# A nanobody against an ATP-binding cassette domain

This site poses a problem of mixed chemistry. Aromatic and aliphatic side chains lie among charged residues and exposed loop backbone, so a binder must cover greasy surface without stranding polar groups. The target is an ATP-binding cassette domain-containing protein from Coprobacillaceae, and the binder is a nanobody. All structures and binding effects here come from computation, not experiment.

Target: MSLKVSHLYKSYDKPIIQDFSYTFEDNHIYAITGPSGCGKTTLLYLLGFLEKKDQGSILIDDKEPKSIQKLYKHTIGFLFQNYALIENETIEQNLKMILKKDQYSLIPEVLKQVGIEAPITQKIYKLSGGQQQRIALARLLLHDTKIILCDEPTGNLDKENRDIVFDILYKLSRKGKIVIMVTHDLELASRCDEEIKL

Starting nanobody: QVQLQESGGGLVQPGGSLRLSCAASGSFDYIYPMGWYRQAPGKQREQVATITRSGRESYADSVKGRFTISRDNAKNTVYLQMNSLKPEDTAVYYCNALFFLGVYDIEFSWGQGTQVTVSS

Numbering runs sequentially along each chain, without an antibody scheme. Each step mutates the baseline, the best design so far.

## CDR3 and its neighbours

The first step puts aspartate in place of Tyr32, glutamine in place of Arg56, phenylalanine in place of Leu98 and glycine in place of Phe108. The predicted hold is far looser. No reliable pose emerges. Glycine cannot reproduce Phe108's packing against the target's Tyr45, Leu50 and Glu51, but any of the four mutations could contribute.

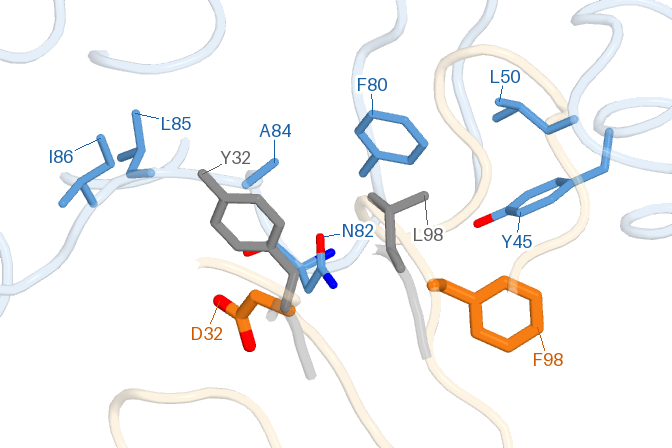
Asp32 and Phe98 overlaid near target Phe80 and Ala84, with old side chains gray, new ones orange and target residues blue. In every panel, a dashed line is a polar contact in that particular model; some don't hold up in repeat predictions, and the text doesn't count them.

Next come proline in place of Ile106 and leucine in place of Phe108. The model suggests lower affinity. Both keep their partners, and proline adds the target's Phe78, but framework Gln39 loses its hydrogen bond to the target's Tyr12 backbone. The starting design stays.

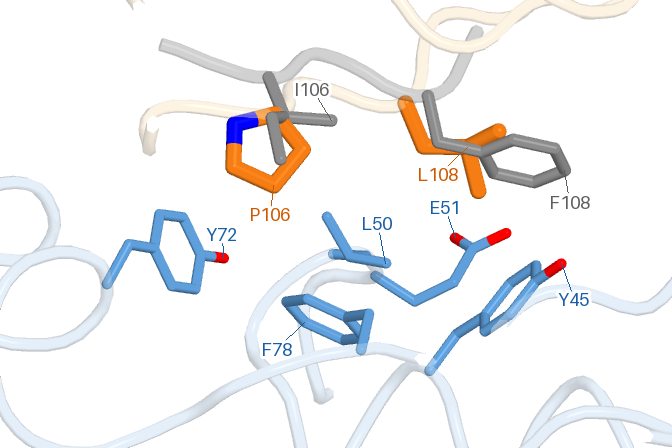
Pro106 and Leu108 with target Tyr45, Leu50, Glu51, Tyr72 and Phe78.

## CDR1, CDR2 and the loop around target Glu87

Lysine in place of Asp29 pushes predicted binding upward and becomes the baseline. Neither residue makes a steady contact, although the binder's Tyr32 gains a hydrogen bond to the target's Asn82 backbone. Reversing the charge may suit the nearby acidic target residues, but that is inference.

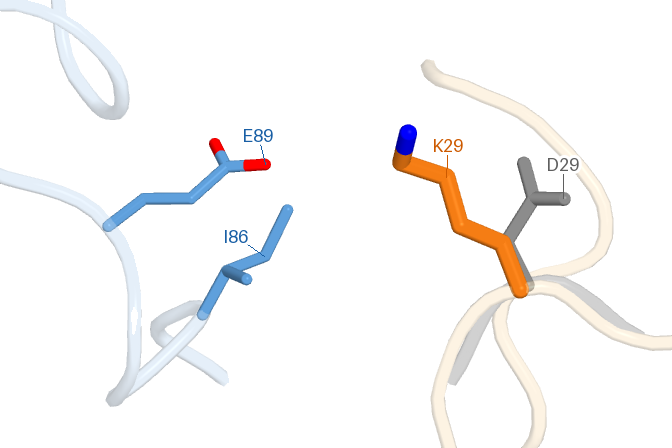
Lys29 with target Ile86 and Glu89.

With serine in place of Arg53 and tyrosine in place of Ser54, the binder compares unfavorably in the calculation. Arg53 only grazes the target's Glu87 in the baseline, whereas serine hydrogen-bonds to it and tyrosine packs against it. These added contacts do not explain the loss.

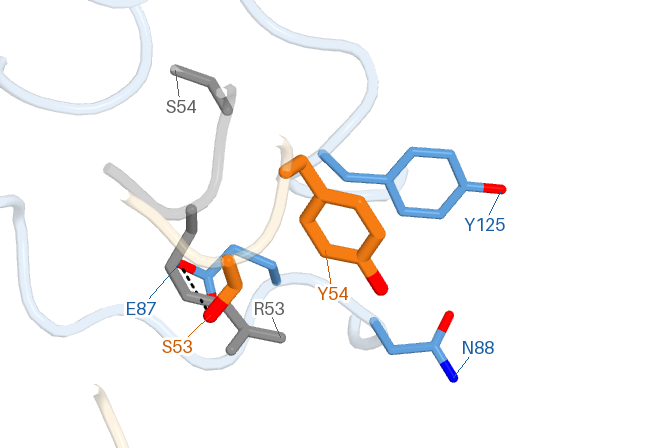
Ser53 and Tyr54, overlaid with the earlier binder, near target Glu87, Asn88 and Tyr125.

The next step combines valine in place of Tyr30, valine in place of Ile51, alanine in place of Arg53 and tyrosine in place of Phe100. The computed call is much worse, with no dependable pose. Tyr30 normally packs on the target's Ile86 and hydrogen-bonds to the Leu85 backbone. Valine cannot make that side-chain bond, though its effect is not isolated.

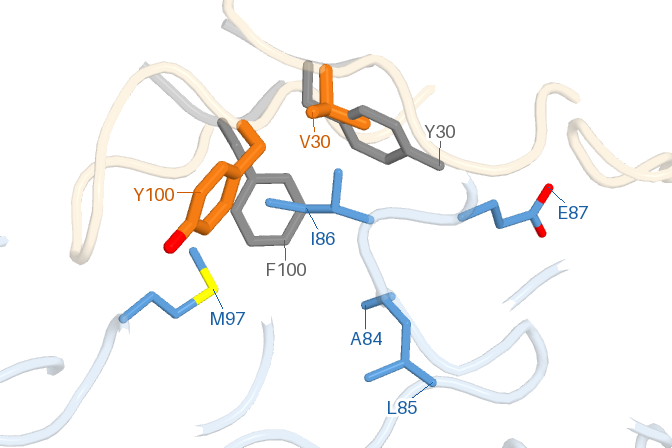
Val30 and Tyr100 with target Ala84, Leu85, Ile86 and Met97.

## The patch around target Leu50

Leucine in place of Phe108, now alone, gives a large predicted loss. Leucine still touches the target's Tyr45, Leu50 and Glu51, but the binder's Gln39 again loses its bond to target Tyr12. In this background, the smaller side chain may seat the framework differently.

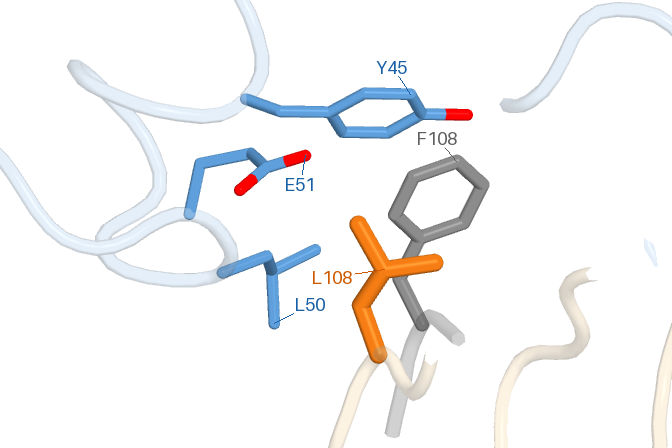
Leu108 with target Tyr45, Leu50 and Glu51.

Proline in place of Ile106, also alone, makes the modelled hold far looser. Packing on the target's Leu50 and Tyr72 survives, and CDR1 and CDR2 gain contacts. However, framework Gln39 and Gln44 both lose hydrogen bonds to target backbone, and the binder's Phe108 leaves Leu50, suggesting a shift of the whole nanobody.

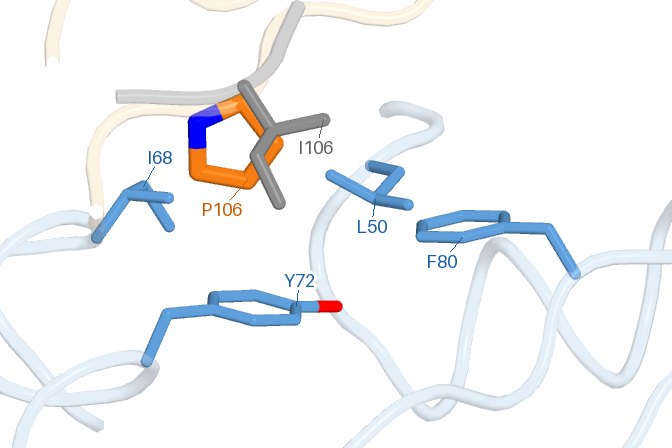
Pro106 with target Leu50, Ile68, Tyr72 and Phe80.

For glutamine in place of Pro33 together with proline in place of Ile106, the model suggests much lower affinity. Pro33 only brushes the target's Asn82, and without a trustworthy pose we cannot say what glutamine does there.

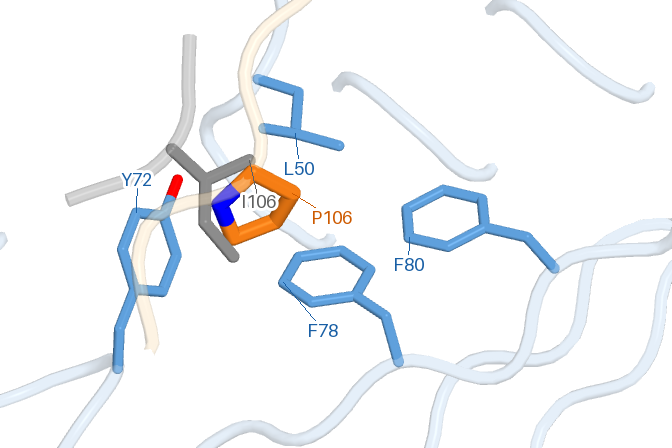
Pro106 with target Leu50, Tyr72, Phe78 and Phe80.

Now take serine in place of Tyr32, glutamine in place of Pro33, glutamate in place of Asp105 and proline in place of Ile106. Predicted binding rises, and all four are carried forward. Ser32 gives up tyrosine's contacts with the target's Asn82 and packs on Ala84, while Gln33 hydrogen-bonds to Asn82. Glu105 reaches the target's Tyr72, and Pro106 adds Phe78. Only Ser32 and Glu105 separate this from the previous variant, so one or both make the difference; perhaps serine leaves room for glutamine.

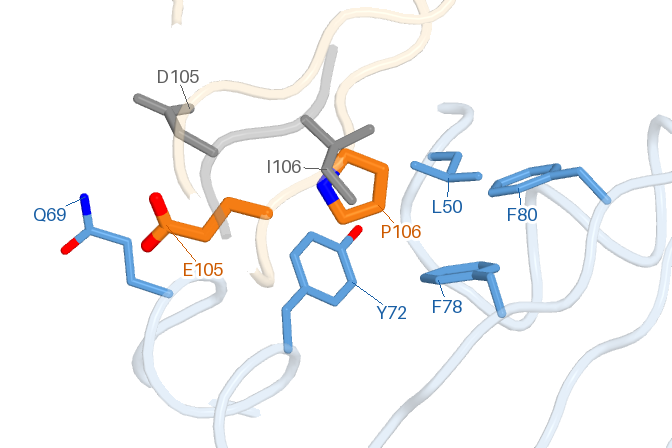
Glu105 and Pro106 with target Leu50, Gln69, Tyr72, Phe78 and Phe80.

## CDR2 and the far end of CDR3

With glycine in place of Arg53 and tyrosine in place of Glu107, computed binding falls short of the baseline. The target's Glu87 gains bonds from the binder's Gly53, Thr52 and Arg56. But Tyr107 finds no steady partner, and the binder's Gln44, Pro106 and Trp110 each lose a packing contact, which may outweigh those gains.

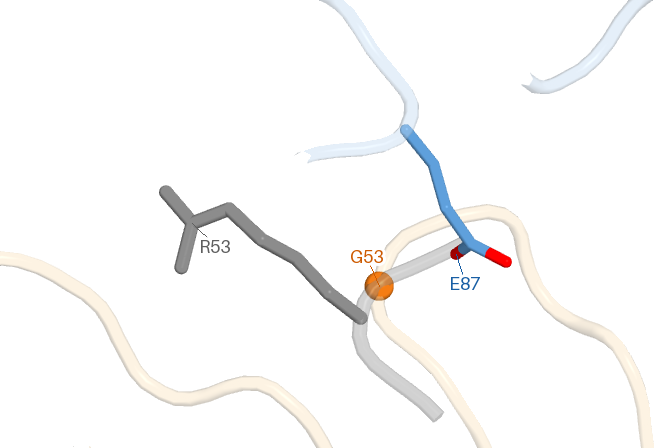
Gly53 with target Glu87.

Serine in place of Arg53 with leucine in place of Phe108 is called better by the model and becomes the baseline. Serine engages the target's Glu87 through both backbone and hydroxyl, a natural match for a carboxylate. Leucine keeps the target's Tyr45 and Glu51 but drops Leu50, and the binder's Lys29 now packs on target Met97. Both mutations featured in earlier losses, so context evidently matters.

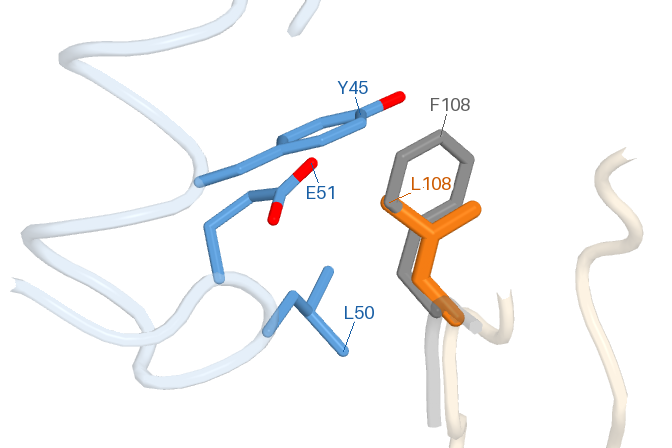
Leu108 with target Tyr45, Leu50 and Glu51.

## The helices around binder position 104

Arginine in place of Ser53 with glutamine in place of Tyr104 brings a predicted loss. Arginine forfeits serine's bonds to the target's Glu87. Glutamine hydrogen-bonds to the target's His143 but loses tyrosine's packing on Tyr72 and Lys73 and its bond to the Ile98 backbone. Either mutation could be responsible.

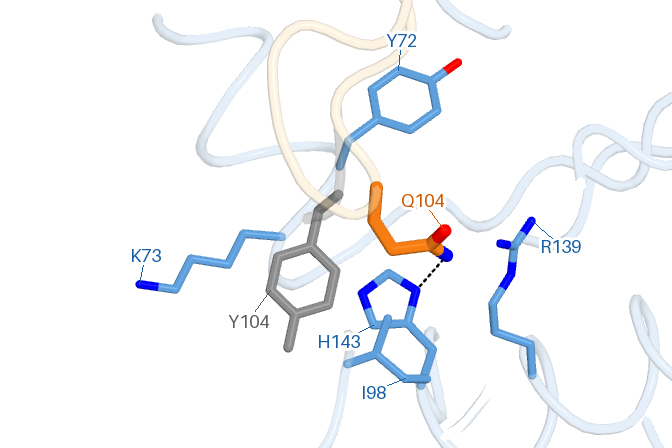
Gln104 with target Tyr72, Lys73, Ile98, Arg139 and His143.

Isoleucine in place of Leu98 with phenylalanine in place of Tyr104 leaves the predicted hold far looser. Both retain their packing partners, but the bond to the target's Ile98 backbone disappears with the hydroxyl. That is the visible suspect, although isoleucine's branching could also fit poorly against target Phe80.

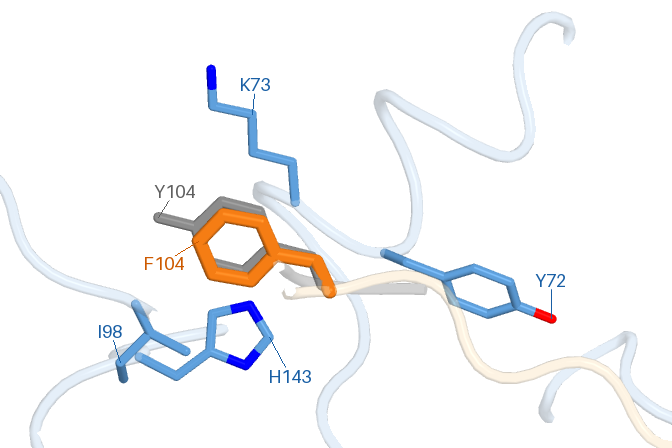
Phe104 with target Tyr72, Lys73, Ile98 and His143.

## Target Phe80 and the surrounding loops

The following step places serine at Thr52, leucine at Arg56, phenylalanine at Leu98 and aspartate at Glu105. The model suggests much lower affinity. Phe98 extends beyond the target's Phe80 to Tyr45 and Leu50, and Ser52 packs on Asn82. Meanwhile Leu56 trades the target's Tyr83 for Asn156, and the shorter Asp105 scarcely reaches Gln69. No single cause stands out.

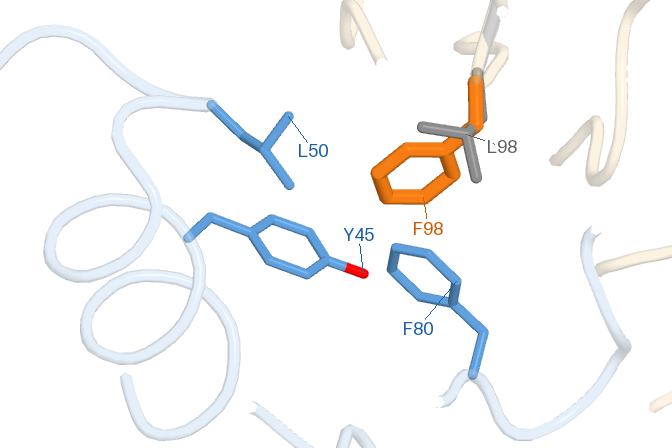
Phe98 with target Tyr45, Leu50 and Phe80.

Methionine in place of Ser32, asparagine in place of Thr52, phenylalanine in place of Leu98 and histidine in place of Leu108 push predicted binding sharply downward. The nanobody adopts another pose: Met32 moves to the target's Tyr45 and Leu50, Asn52 bonds to Glu51, Phe98 leaves Phe80, and His108 has no steady contact. The added bulk may not fit the original arrangement.

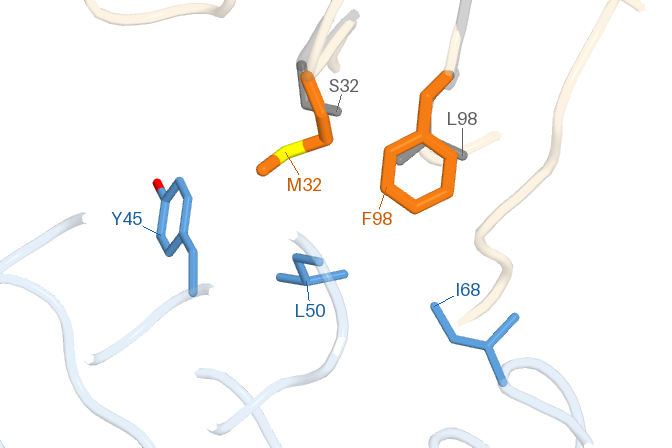
Met32 and Phe98, overlaid with the earlier binder, near target Tyr45, Leu50 and Ile68.

With asparagine in place of Lys29, arginine in place of Ser54, histidine in place of Glu105 and phenylalanine in place of Pro106, computed binding compares very unfavorably. Arg54 reaches the target's Asn88 and Tyr125 but loses serine's side-chain bond to Glu87. Asn29 and His105 lose their partners, Phe106 keeps only target Tyr72, and CDR1 and the framework shed further contacts. The damage appears widely spread.

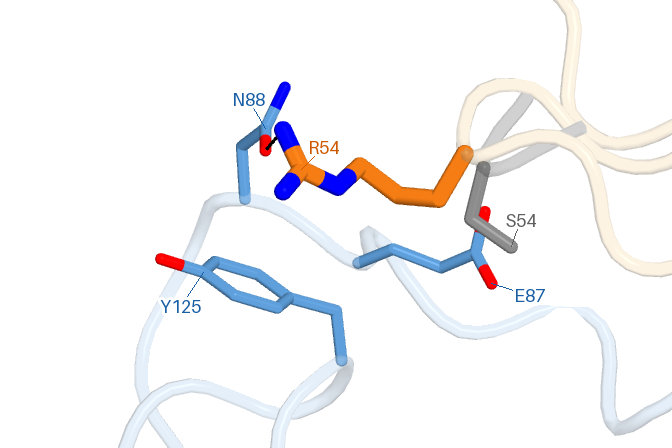
Arg54 with target Glu87, Asn88 and Tyr125.

## What the target asks of a binder

The best design carries Lys29, Ser32, Gln33, Ser53, Glu105, Pro106 and Leu108, and is predicted to bind far better than the start, with a confidently modelled interface.

Final nanobody: QVQLQESGGGLVQPGGSLRLSCAASGSFKYISQMGWYRQAPGKQREQVATITSSGRESYADSVKGRFTISRDNAKNTVYLQMNSLKPEDTAVYYCNALFFLGVYEPELSWGQGTQVTVSS

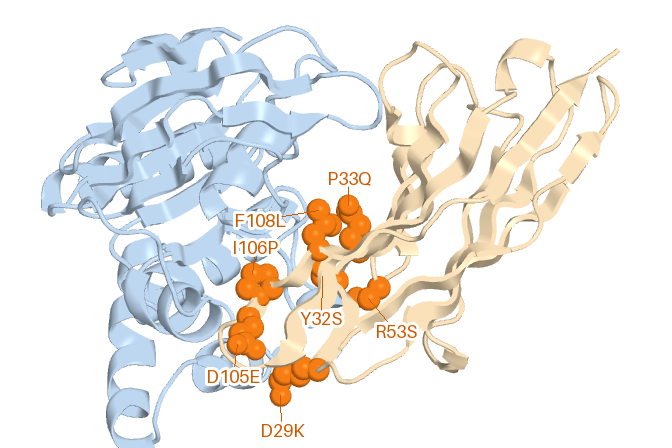
The final complex, with target pale blue, binder pale orange and mutated side chains as orange spheres.

The predictions favor tyrosine at binder position 104, its ring packed among the target's helices and its hydroxyl bonded to the Ile98 backbone. Compact nonpolar residues, Leu98, Pro106 and Leu108, cover the target's Phe80, Leu50 and Tyr45, with Glu105 reaching Gln69. Along the loop from target Asn82 to Glu87, they favor the binder's Tyr30, a small residue at 32, and hydrogen-bond donors such as Gln33, Ser53 and Ser54. Lysine is preferred to aspartate at 29.

Avoid disturbing the bonds from framework Gln39 and Gln44 to the target's backbone. Be wary of replacing binder Leu98 or Tyr104, since every such variant scores lower, though none tests those mutations alone. Above all, avoid transplanting Pro106 or Leu108 singly: each is predicted to hurt alone and belongs to the best design only in combination.